# Side-chain recognition between a minibinder and an archaeal DUF559 protein

The target, an archaeal DUF559 domain-containing protein: MSWPNHLTKLSNESYKHFVAKAILFWILRDMKHDVSSEWKVPNGYVDLCDKTTRTLYEIEFHVSKSYRNRKIEQYRMPGYEIIIVDCTRLPSNVEEIRKYLEQFVVPD

The starting binder, 70 residues long: MKKSYRIKIRITVSYKGKEVEAILYITFDEEKDEVTVEAPPGFYKAKAPSFKKLVKAIEVGIEKALSKVQ

Modelled complex:
């Protein structure tokens, strides 16, 4: 279940994954985008759905080429783009983390 | 440009076999490298100059907030 413009933390979600999701959510909300957390797609749930740009974001701390390709296929949804947000090597400084994550964001 | 803003969070936890929902606020201040986890009337504030420290601060803040939900 999702609530528009609220960030959801699941009980089985690591804090590391949640915090990266929170920073990305923050970026999208600062842009005034309509964003839902834990959004249902045909074959599962994605971390964030940006309904303004029709973009699905999946945050991953372990990304291989084959894993990325499987996730893109799994989360394929007509009219939506899926972006795998690669968090394997985040900067240490929080401002730089935001700037790094902004590179993945689809603008209006 | 350095930013500061507040996020409303809906957190779901398992407690005694049931899902329990709590509403919290997280504020991050890039100028001060500081995070606040707010569960009114209380809050937890900590310096978070790195991702690792930010994760720990948010974990501590959320756990403190949840310890008051009984």
């Amino acid at each position: 279940m999702s609530w528009p413009n609220h960030l959801t933390k699941l009980s089985n979600e690591s804090y590391k994954h949640f915090v990266a999701k929170a920073i990305l959510f923050w970026i999208l909300r600062d842009m005034k985008h309509d964003v839902s957390s834990e959004w249902k797609v045909p074959n599962g749930y994605v971390d964030l759905c940006d309904k303004t740009t029709r973009t699905l974001y999946e945050i991953e701390f372990h990304v291989s080429k084959s894993y990325r390709n499987r996730k893109i296929e799994q989360y394929r949804m007509p009219g939506y783009e899926i972006i795998i947000v690669d968090c394997t090597r985040l900067p240490s400084n929080v401002e730089e983390i935001r700037k790094y994550l902004e590179q993945f964001v689809v603008p209006d | 440009m350095k930013k500061s803003y507040r996020i409303k969070i809906r957190i779901t936890v398992s407690y005694k076999g049931k899902e329990v929902e709590a509403i919290l606020y997280i504020t991050f201040d890039e100028e001060k490298d500081e995070v606040t986890v707010e569960a009114p009337p209380g809050f937890y504030k900590a310096k978070a100059p790195s991702f690792k420290k930010l994760v720990k601060a948010i974990e501590v803040g959320i756990e403190k907030a949840l310890s008051k939900v009984q």

The site has an extended edge and a helical face. The binder's first strand pairs with the target's strand at Leu7 to Lys9, while its helix lies against target Tyr15, Phe18 and Val19 and reaches toward Leu90, Val94 and Ile97. Nearby binder loops meet target Trp26, Glu95 and Arg98. Every structure and binding effect described here is computed, not measured. Each mutant is built on and compared with the template, the best binder so far.

1. Carrying I9L and E59V, the binder is predicted to bind far worse than the template. In the template, strand residue Ile9 rests on target Leu7 and Phe18, and helix residue Glu59 on target Tyr15. The mutant yields no reliable model of the complex. Leucine lacks the β-branching that suits a strand, and valine is a poorer helix former than glutamate, so either substitution may contribute.

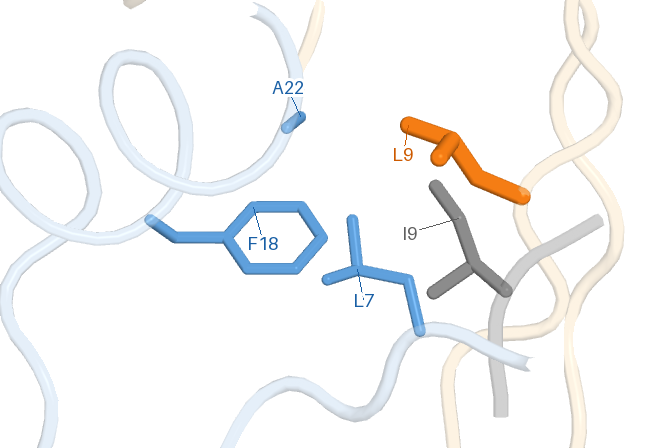
I9L beside target Leu7, Phe18 and Ala22, with the old side chain gray, the new one orange and target residues blue. Only one of the repeated predictions is pictured each time, with dashes for its possible hydrogen bonds; the text counts only contacts that most of the models share.

2. If the binder undergoes Y5K and F51E, its complex is expected to form far less readily. Loop residue Tyr5 lies on target Trp26, while helix residue Phe51 sits among target Lys16, Val19, Ala20, Phe61, Leu90 and Ile97. The mutant cannot be placed with confidence. A carboxylate in that largely nonpolar pocket is the likelier cause, although the pair does not isolate it.

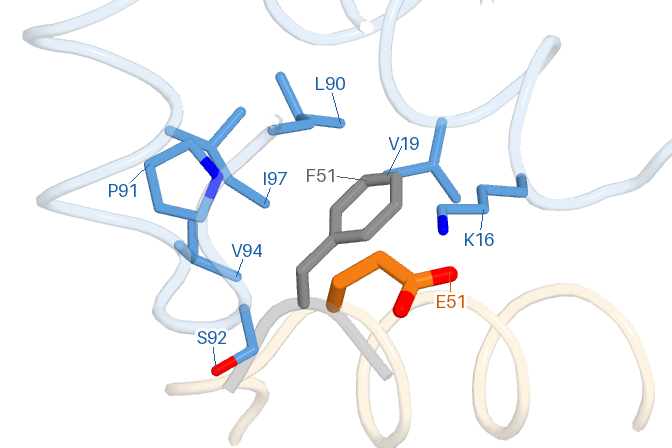
F51E among target Lys16, Val19, Leu90, Val94 and Ile97.

3. When L54M and E59Y are introduced into the template, predicted binding declines. In the binder's helix, Met54 keeps leucine's contacts with target Val19 and Val94 and adds Ile23, while Tyr59 still meets target Tyr15. Binder Phe28, however, loses target Val94. The longer methionine may disturb neighboring packing, but the contacts give no clear explanation.

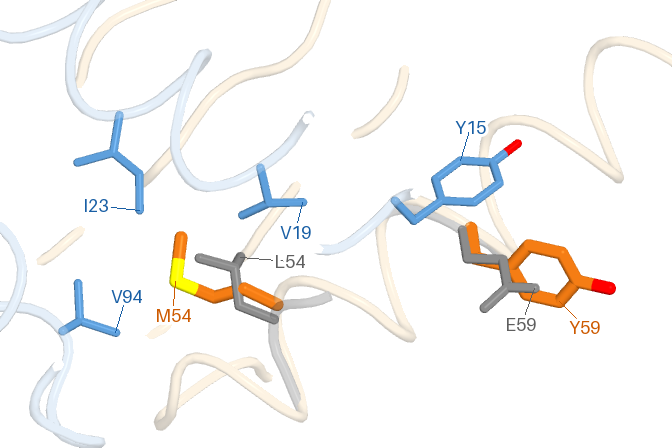
L54M and E59Y with target Tyr15, Val19, Ile23 and Val94.

4. Carrying K8P and E30S, the binder is predicted to bind better, and this mutant becomes the template. In the first strand, Pro8 gives up lysine's hydrogen bond to target His6 but keeps the packing there and the backbone bond to target Leu7. The small loop residue Ser30 sheds both glutamate's salt bridge to target Arg98 and its proximity to the like-charged Glu95. Binder Phe28 gains target Ala22 and Ile23, and binder Ile23 gains target Trp3. A stiffer strand or relief of repulsion could explain the gain.

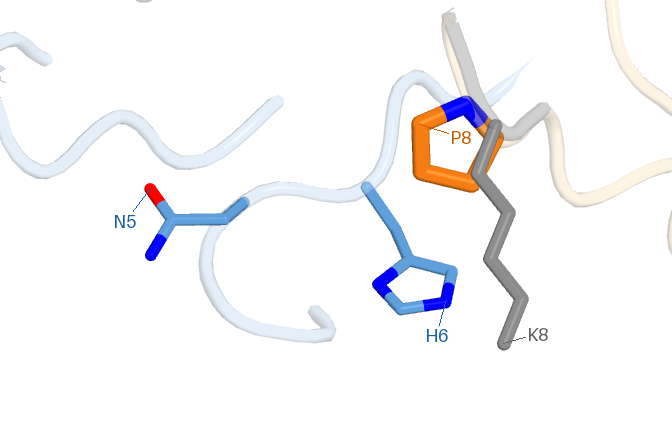
K8P beside target Asn5 and His6.

5. If the binder undergoes L54E and V55G, its complex is expected to form far less readily. Binder Leu54 packs against target Val19 and Val94, and Val55 against Tyr15, Lys16 and Val19. Glu54 finds no lasting partner, Gly55 only grazes the surface, and binder Ile58 and Ile62 lose contacts too. Adding charge and removing a side chain probably loosens the helix from this hydrophobic face.

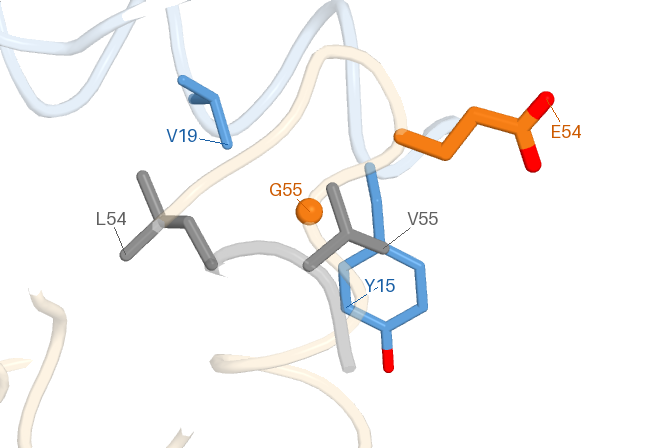
L54E and V55G near target Tyr15 and Val19, with the old binder laid onto the new pose.

6. When Y5E and I58L are introduced, predicted binding holds about steady, and the template is retained. Binder Tyr5, which in this template packs on target Trp26 and Arg29 and hydrogen-bonds to the latter, becomes a glutamate that only brushes target Lys32. In the helix, Leu58 keeps target Val19 but loses Phe18. Unless the effects cancel, neither the tyrosine ring nor the exact branching at 58 is essential.

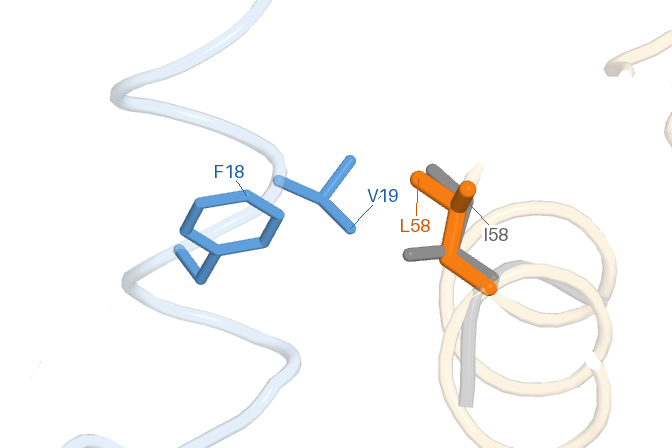
I58L beside target Phe18 and Val19.

7. Carrying L54Y and E59V, the binder is predicted to bind far worse. Binder Tyr54 keeps target Val94 but loses Val19, while Val59 stays on target Tyr15. A rigid, hydroxyl-bearing ring may fit poorly where leucine bridges the target's valines, though Val59 may share the blame.

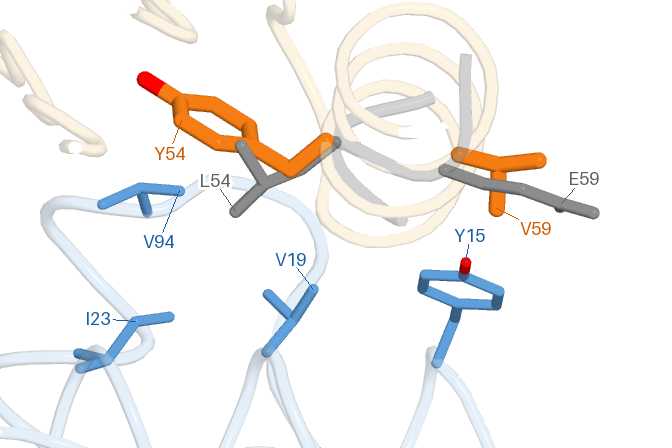
L54Y and E59V with target Tyr15, Val19, Ile23 and Val94.

8. If the binder undergoes R10Q and A48T, its complex is expected to form far less readily. Strand residue Arg10 packs on target Trp3 and hydrogen-bonds to the backbone of target Met1. Gln10 bonds to the backbone of both and preserves strand pairing, but loses the packing. Binder loop position 48 only skims target Val94 in either form. Arginine's long, cationic side chain plausibly suits the tryptophan ring better than a shorter amide does.

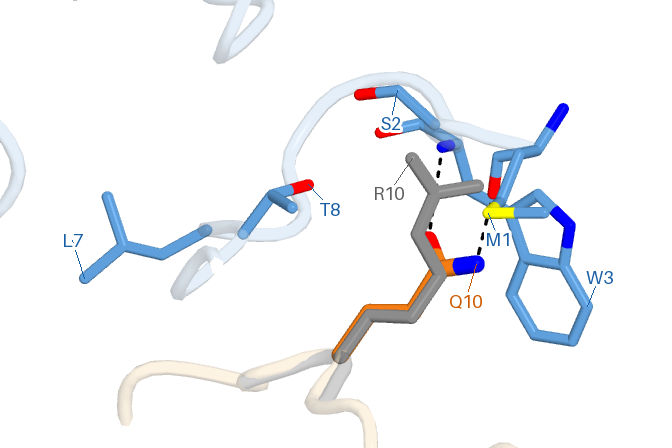
R10Q with target Met1, Ser2, Trp3, Leu7 and Thr8.

9. When S4T and E59V are introduced, predicted binding declines. Thr4 loses the loop's faint contact with target Trp26, and Val59 still packs on target Tyr15, so the contacts explain little. Valine's low helix propensity remains a possible cost. The decline is milder than in mutant 7, hinting that Tyr54 carries a penalty of its own.

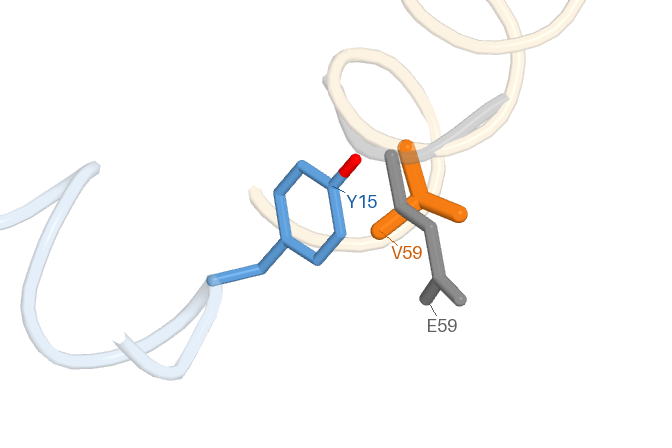
E59V beside target Tyr15.

10. Carrying I7Y and P8E, the binder is predicted to bind far worse. Tyr7 retains isoleucine's packing on target Leu7, Phe25 and Trp26 and adds a hydrogen bond to the target's Ala22 backbone. Glu8, however, loses proline's packing on target His6 and its backbone bond to Leu7, and binder Arg10 releases target Met1. New bonds farther along the strand apparently do not compensate for disturbing its start.

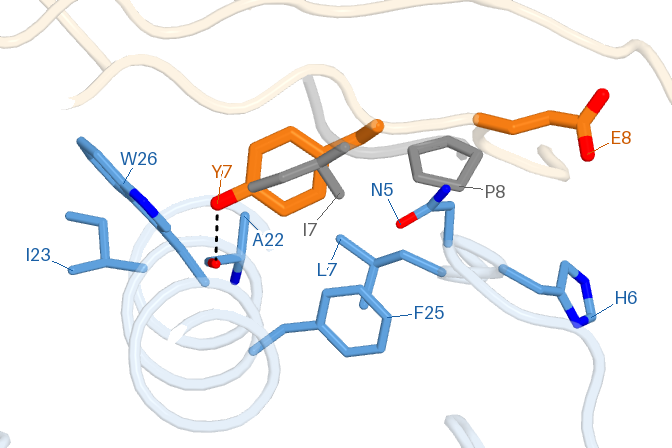
I7Y and P8E with target His6, Leu7, Ala22, Phe25 and Trp26.

11. If the binder undergoes M1S and Y5K, its complex is expected to form more readily, and this mutant becomes the template. Binder Met1 had only grazed target Arg98, and Tyr5 had engaged target Trp26 and Arg29. Neither new loop residue makes a persistent contact, so the contacts do not account for the gain. That Y5K is tolerated here points to F51E as the main liability in mutant 2.

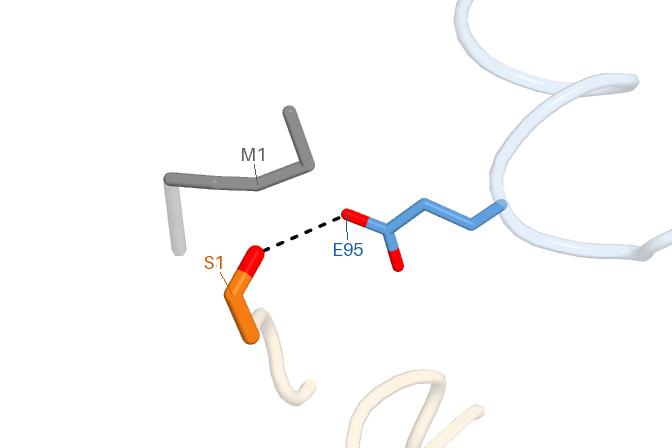
M1S near target Glu95, with the old binder laid onto the new pose.

12. When K5L and S67E are introduced, predicted binding declines. Leu5 restores packing on target Trp26, which lysine lacks, while binder helix position 67 stays off the target in both forms. The cause is not evident, but an added hydrophobic contact from this loop does not ensure improvement.

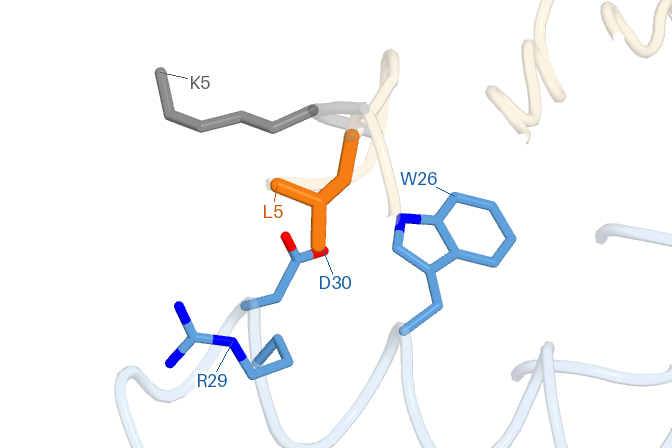
K5L with target Trp26, Arg29 and Asp30.

13. Carrying I58M and E59Y, the binder is predicted to bind far worse. Met58 still meets target Phe18 and Val19, and Tyr59 target Tyr15, but the binder shifts. Its Ile7 leaves target Leu7 and Phe25, and its Pro8 leaves target His6. Longer or bulkier helix side chains may preserve local contacts at the expense of the strand's seating.

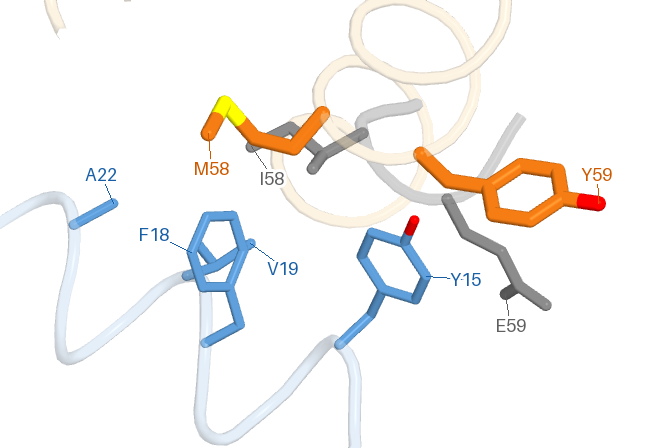
I58M and E59Y with target Tyr15, Phe18, Val19 and Ala22.

14. If the binder undergoes I7V and R10Q, its complex is expected to form far less readily. The shorter Val7 loses target Leu7 and Phe25 and scarcely reaches Trp26. Gln10 trades target Met1 and Trp3 for His6 and loses its backbone bond to Lys9, while binder Pro8 also comes unpaired. Shortening both side chains appears to unseat the strand.

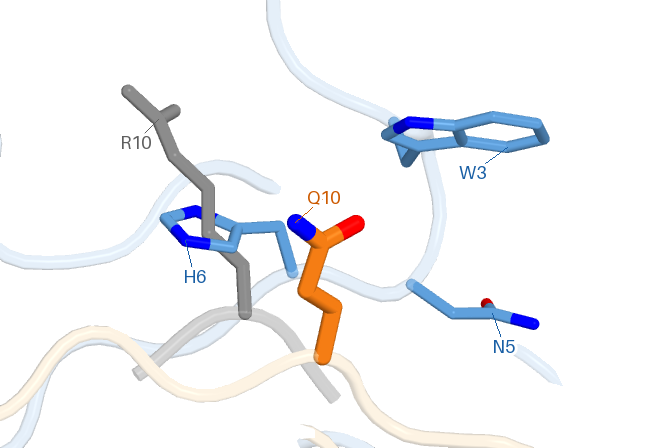
R10Q with target Trp3, Asn5 and His6, the old binder laid onto the new pose.

15. When R10D and I26P are introduced, predicted binding declines steeply, and no dependable pose emerges. Aspartate cannot reproduce arginine's long, cationic contact with target Trp3. Binder Ile26, in the second strand, had packed on target Phe18, and proline there removes a backbone hydrogen-bond donor that the sheet may need. Either change could suffice.

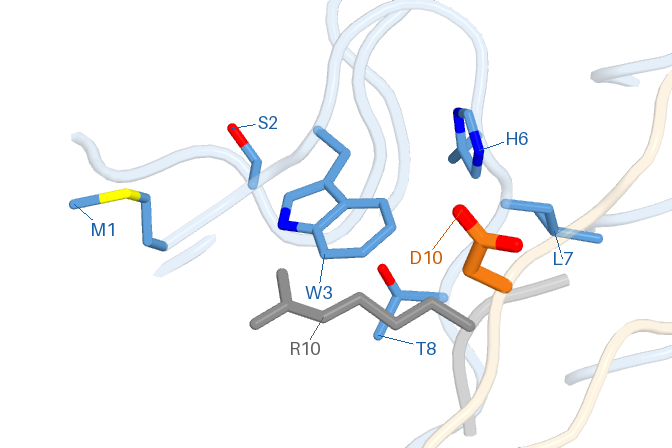
R10D with target Met1, Trp3, His6 and Thr8, the mutant laid onto the earlier design's pose.

16. Carrying K2Y and S30Y, the binder is predicted to bind worse. Tyr2 loses lysine's slight contact with target Trp26. Tyr30, unlike serine, packs on target Glu95 and Arg98 and hydrogen-bonds to the latter, but binder Phe28 moves from target Ala22 and Ile23 to Val94. This reverses a change seen in mutant 4, suggesting that a small residue at 30 lets Phe28 settle against the target helix.

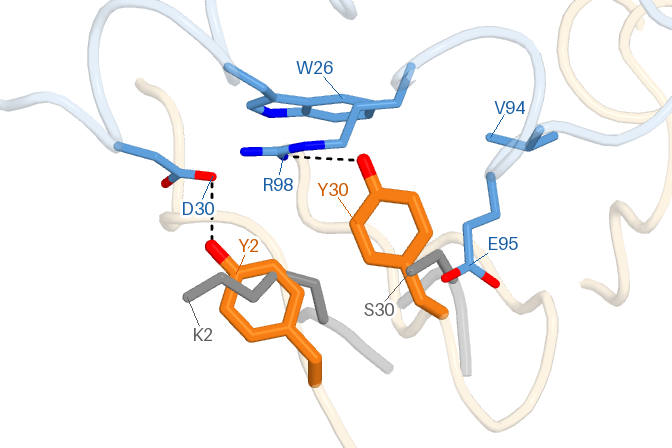
S30Y and K2Y with target Trp26, Asp30, Val94, Glu95 and Arg98.

17. If the binder undergoes R10I and I11V, its complex is expected to form far less readily. Ile10 keeps the backbone bond to target Leu7 but loses Met1, Trp3 and Lys9. Its strand neighbor Val11 still packs on target Lys9. Nonpolar bulk alone seems no replacement for arginine, whose loss accompanies a large predicted decline with every partner substitution tried.

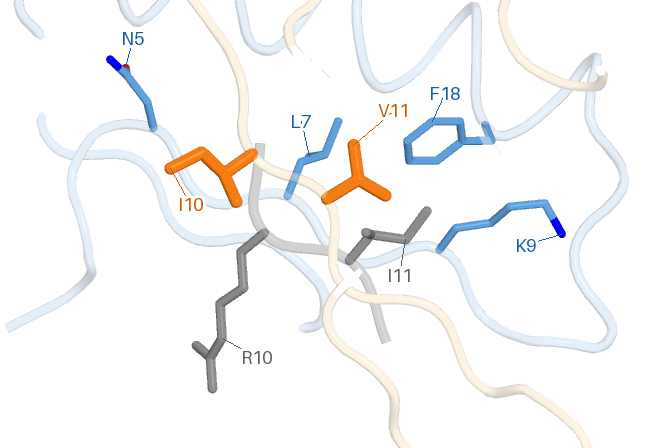
R10I and I11V with target Asn5, Leu7, Lys9 and Phe18, the old binder laid onto the new pose.

18. When P49V and F51Y are introduced, predicted binding declines sharply. Loop residue Val49 gains a backbone bond to target Val94, which proline only skims. Tyr51 hydrogen-bonds to the target backbone at Lys16 and Ala20 but loses Phe61. The binder shifts, pulling its Ile7 off target Leu7 and Phe25. The pocket may lack room for a hydroxyl, or the loop may need proline's rigidity.

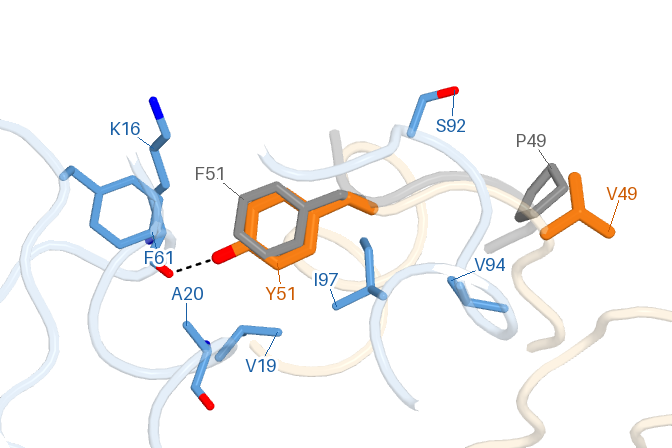
F51Y and P49V with target Lys16, Val19, Ala20, Phe61 and Val94.

19. Carrying I23F and L54F, the binder is predicted to bind far worse. In the second strand, Phe23 loses isoleucine's contact with target Trp3. Phe54 keeps target Val19 and Val94 and adds Ile23, yet binder Ile11, Ile26 and Phe28 all lose target contacts. The larger rings may pry the surfaces apart, in keeping with the other enlargements at 54.

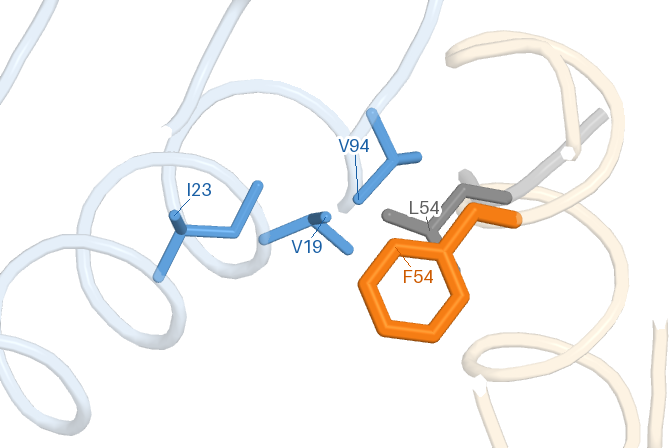
L54F with target Val19, Ile23 and Val94.

The best design overall is mutant 11, which carries M1S, Y5K, K8P and E30S. Its interface is modelled with confidence, and it is predicted to bind far better than the starting binder.

Its sequence: SKKSKRIPIRITVSYKGKEVEAILYITFDSEKDEVTVEAPPGFYKAKAPSFKKLVKAIEVGIEKALSKVQ

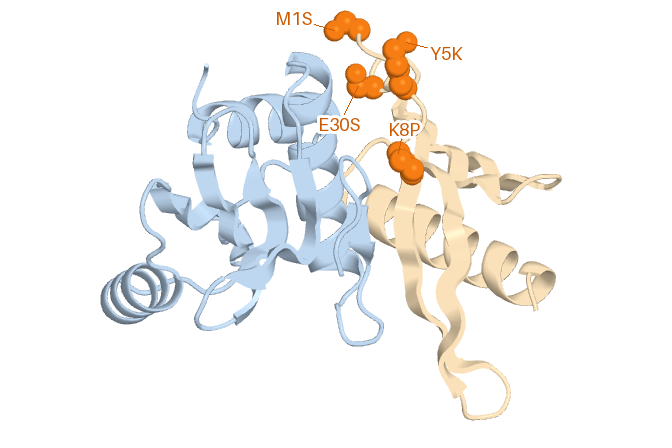
The final complex, with the target pale blue, the binder pale orange and the side chains that differ from the start as orange spheres.

Because the substitutions come in pairs, preferences at single positions remain inferences. The predictions favor a binder strand paired with target Leu7 to Lys9. On it, Ile7 supplies a full-length aliphatic side chain to target Leu7, Phe25 and Trp26, Pro8 rests on target His6, Ile9 covers target Leu7 and Phe18, and the long, cationic Arg10 engages target Trp3 and the Met1 backbone. Binder Ile23, Ile26 and Phe28 add nonpolar support from the second strand.

On the binder's helix, they favor an unsubstituted phenyl ring at 51 for the pocket lined by target Val19, Phe61, Leu90 and Ile97. Leucine at 54, valine at 55 and isoleucine or leucine at 58 cover target Val19 and its neighbors, with Glu59 and Ile62 against target Tyr15. In the loops they favor a small polar residue at 30 and polar residues at 1 and 5, which need not touch the target.

The predictions disfavor charge or a hydroxyl at binder positions 51 and 54, added bulk at 54, glycine at 55, valine or tyrosine at 59, and every replacement tried for Arg10. They also disfavor new peripheral contacts that come at the cost of seating the strand and helix together.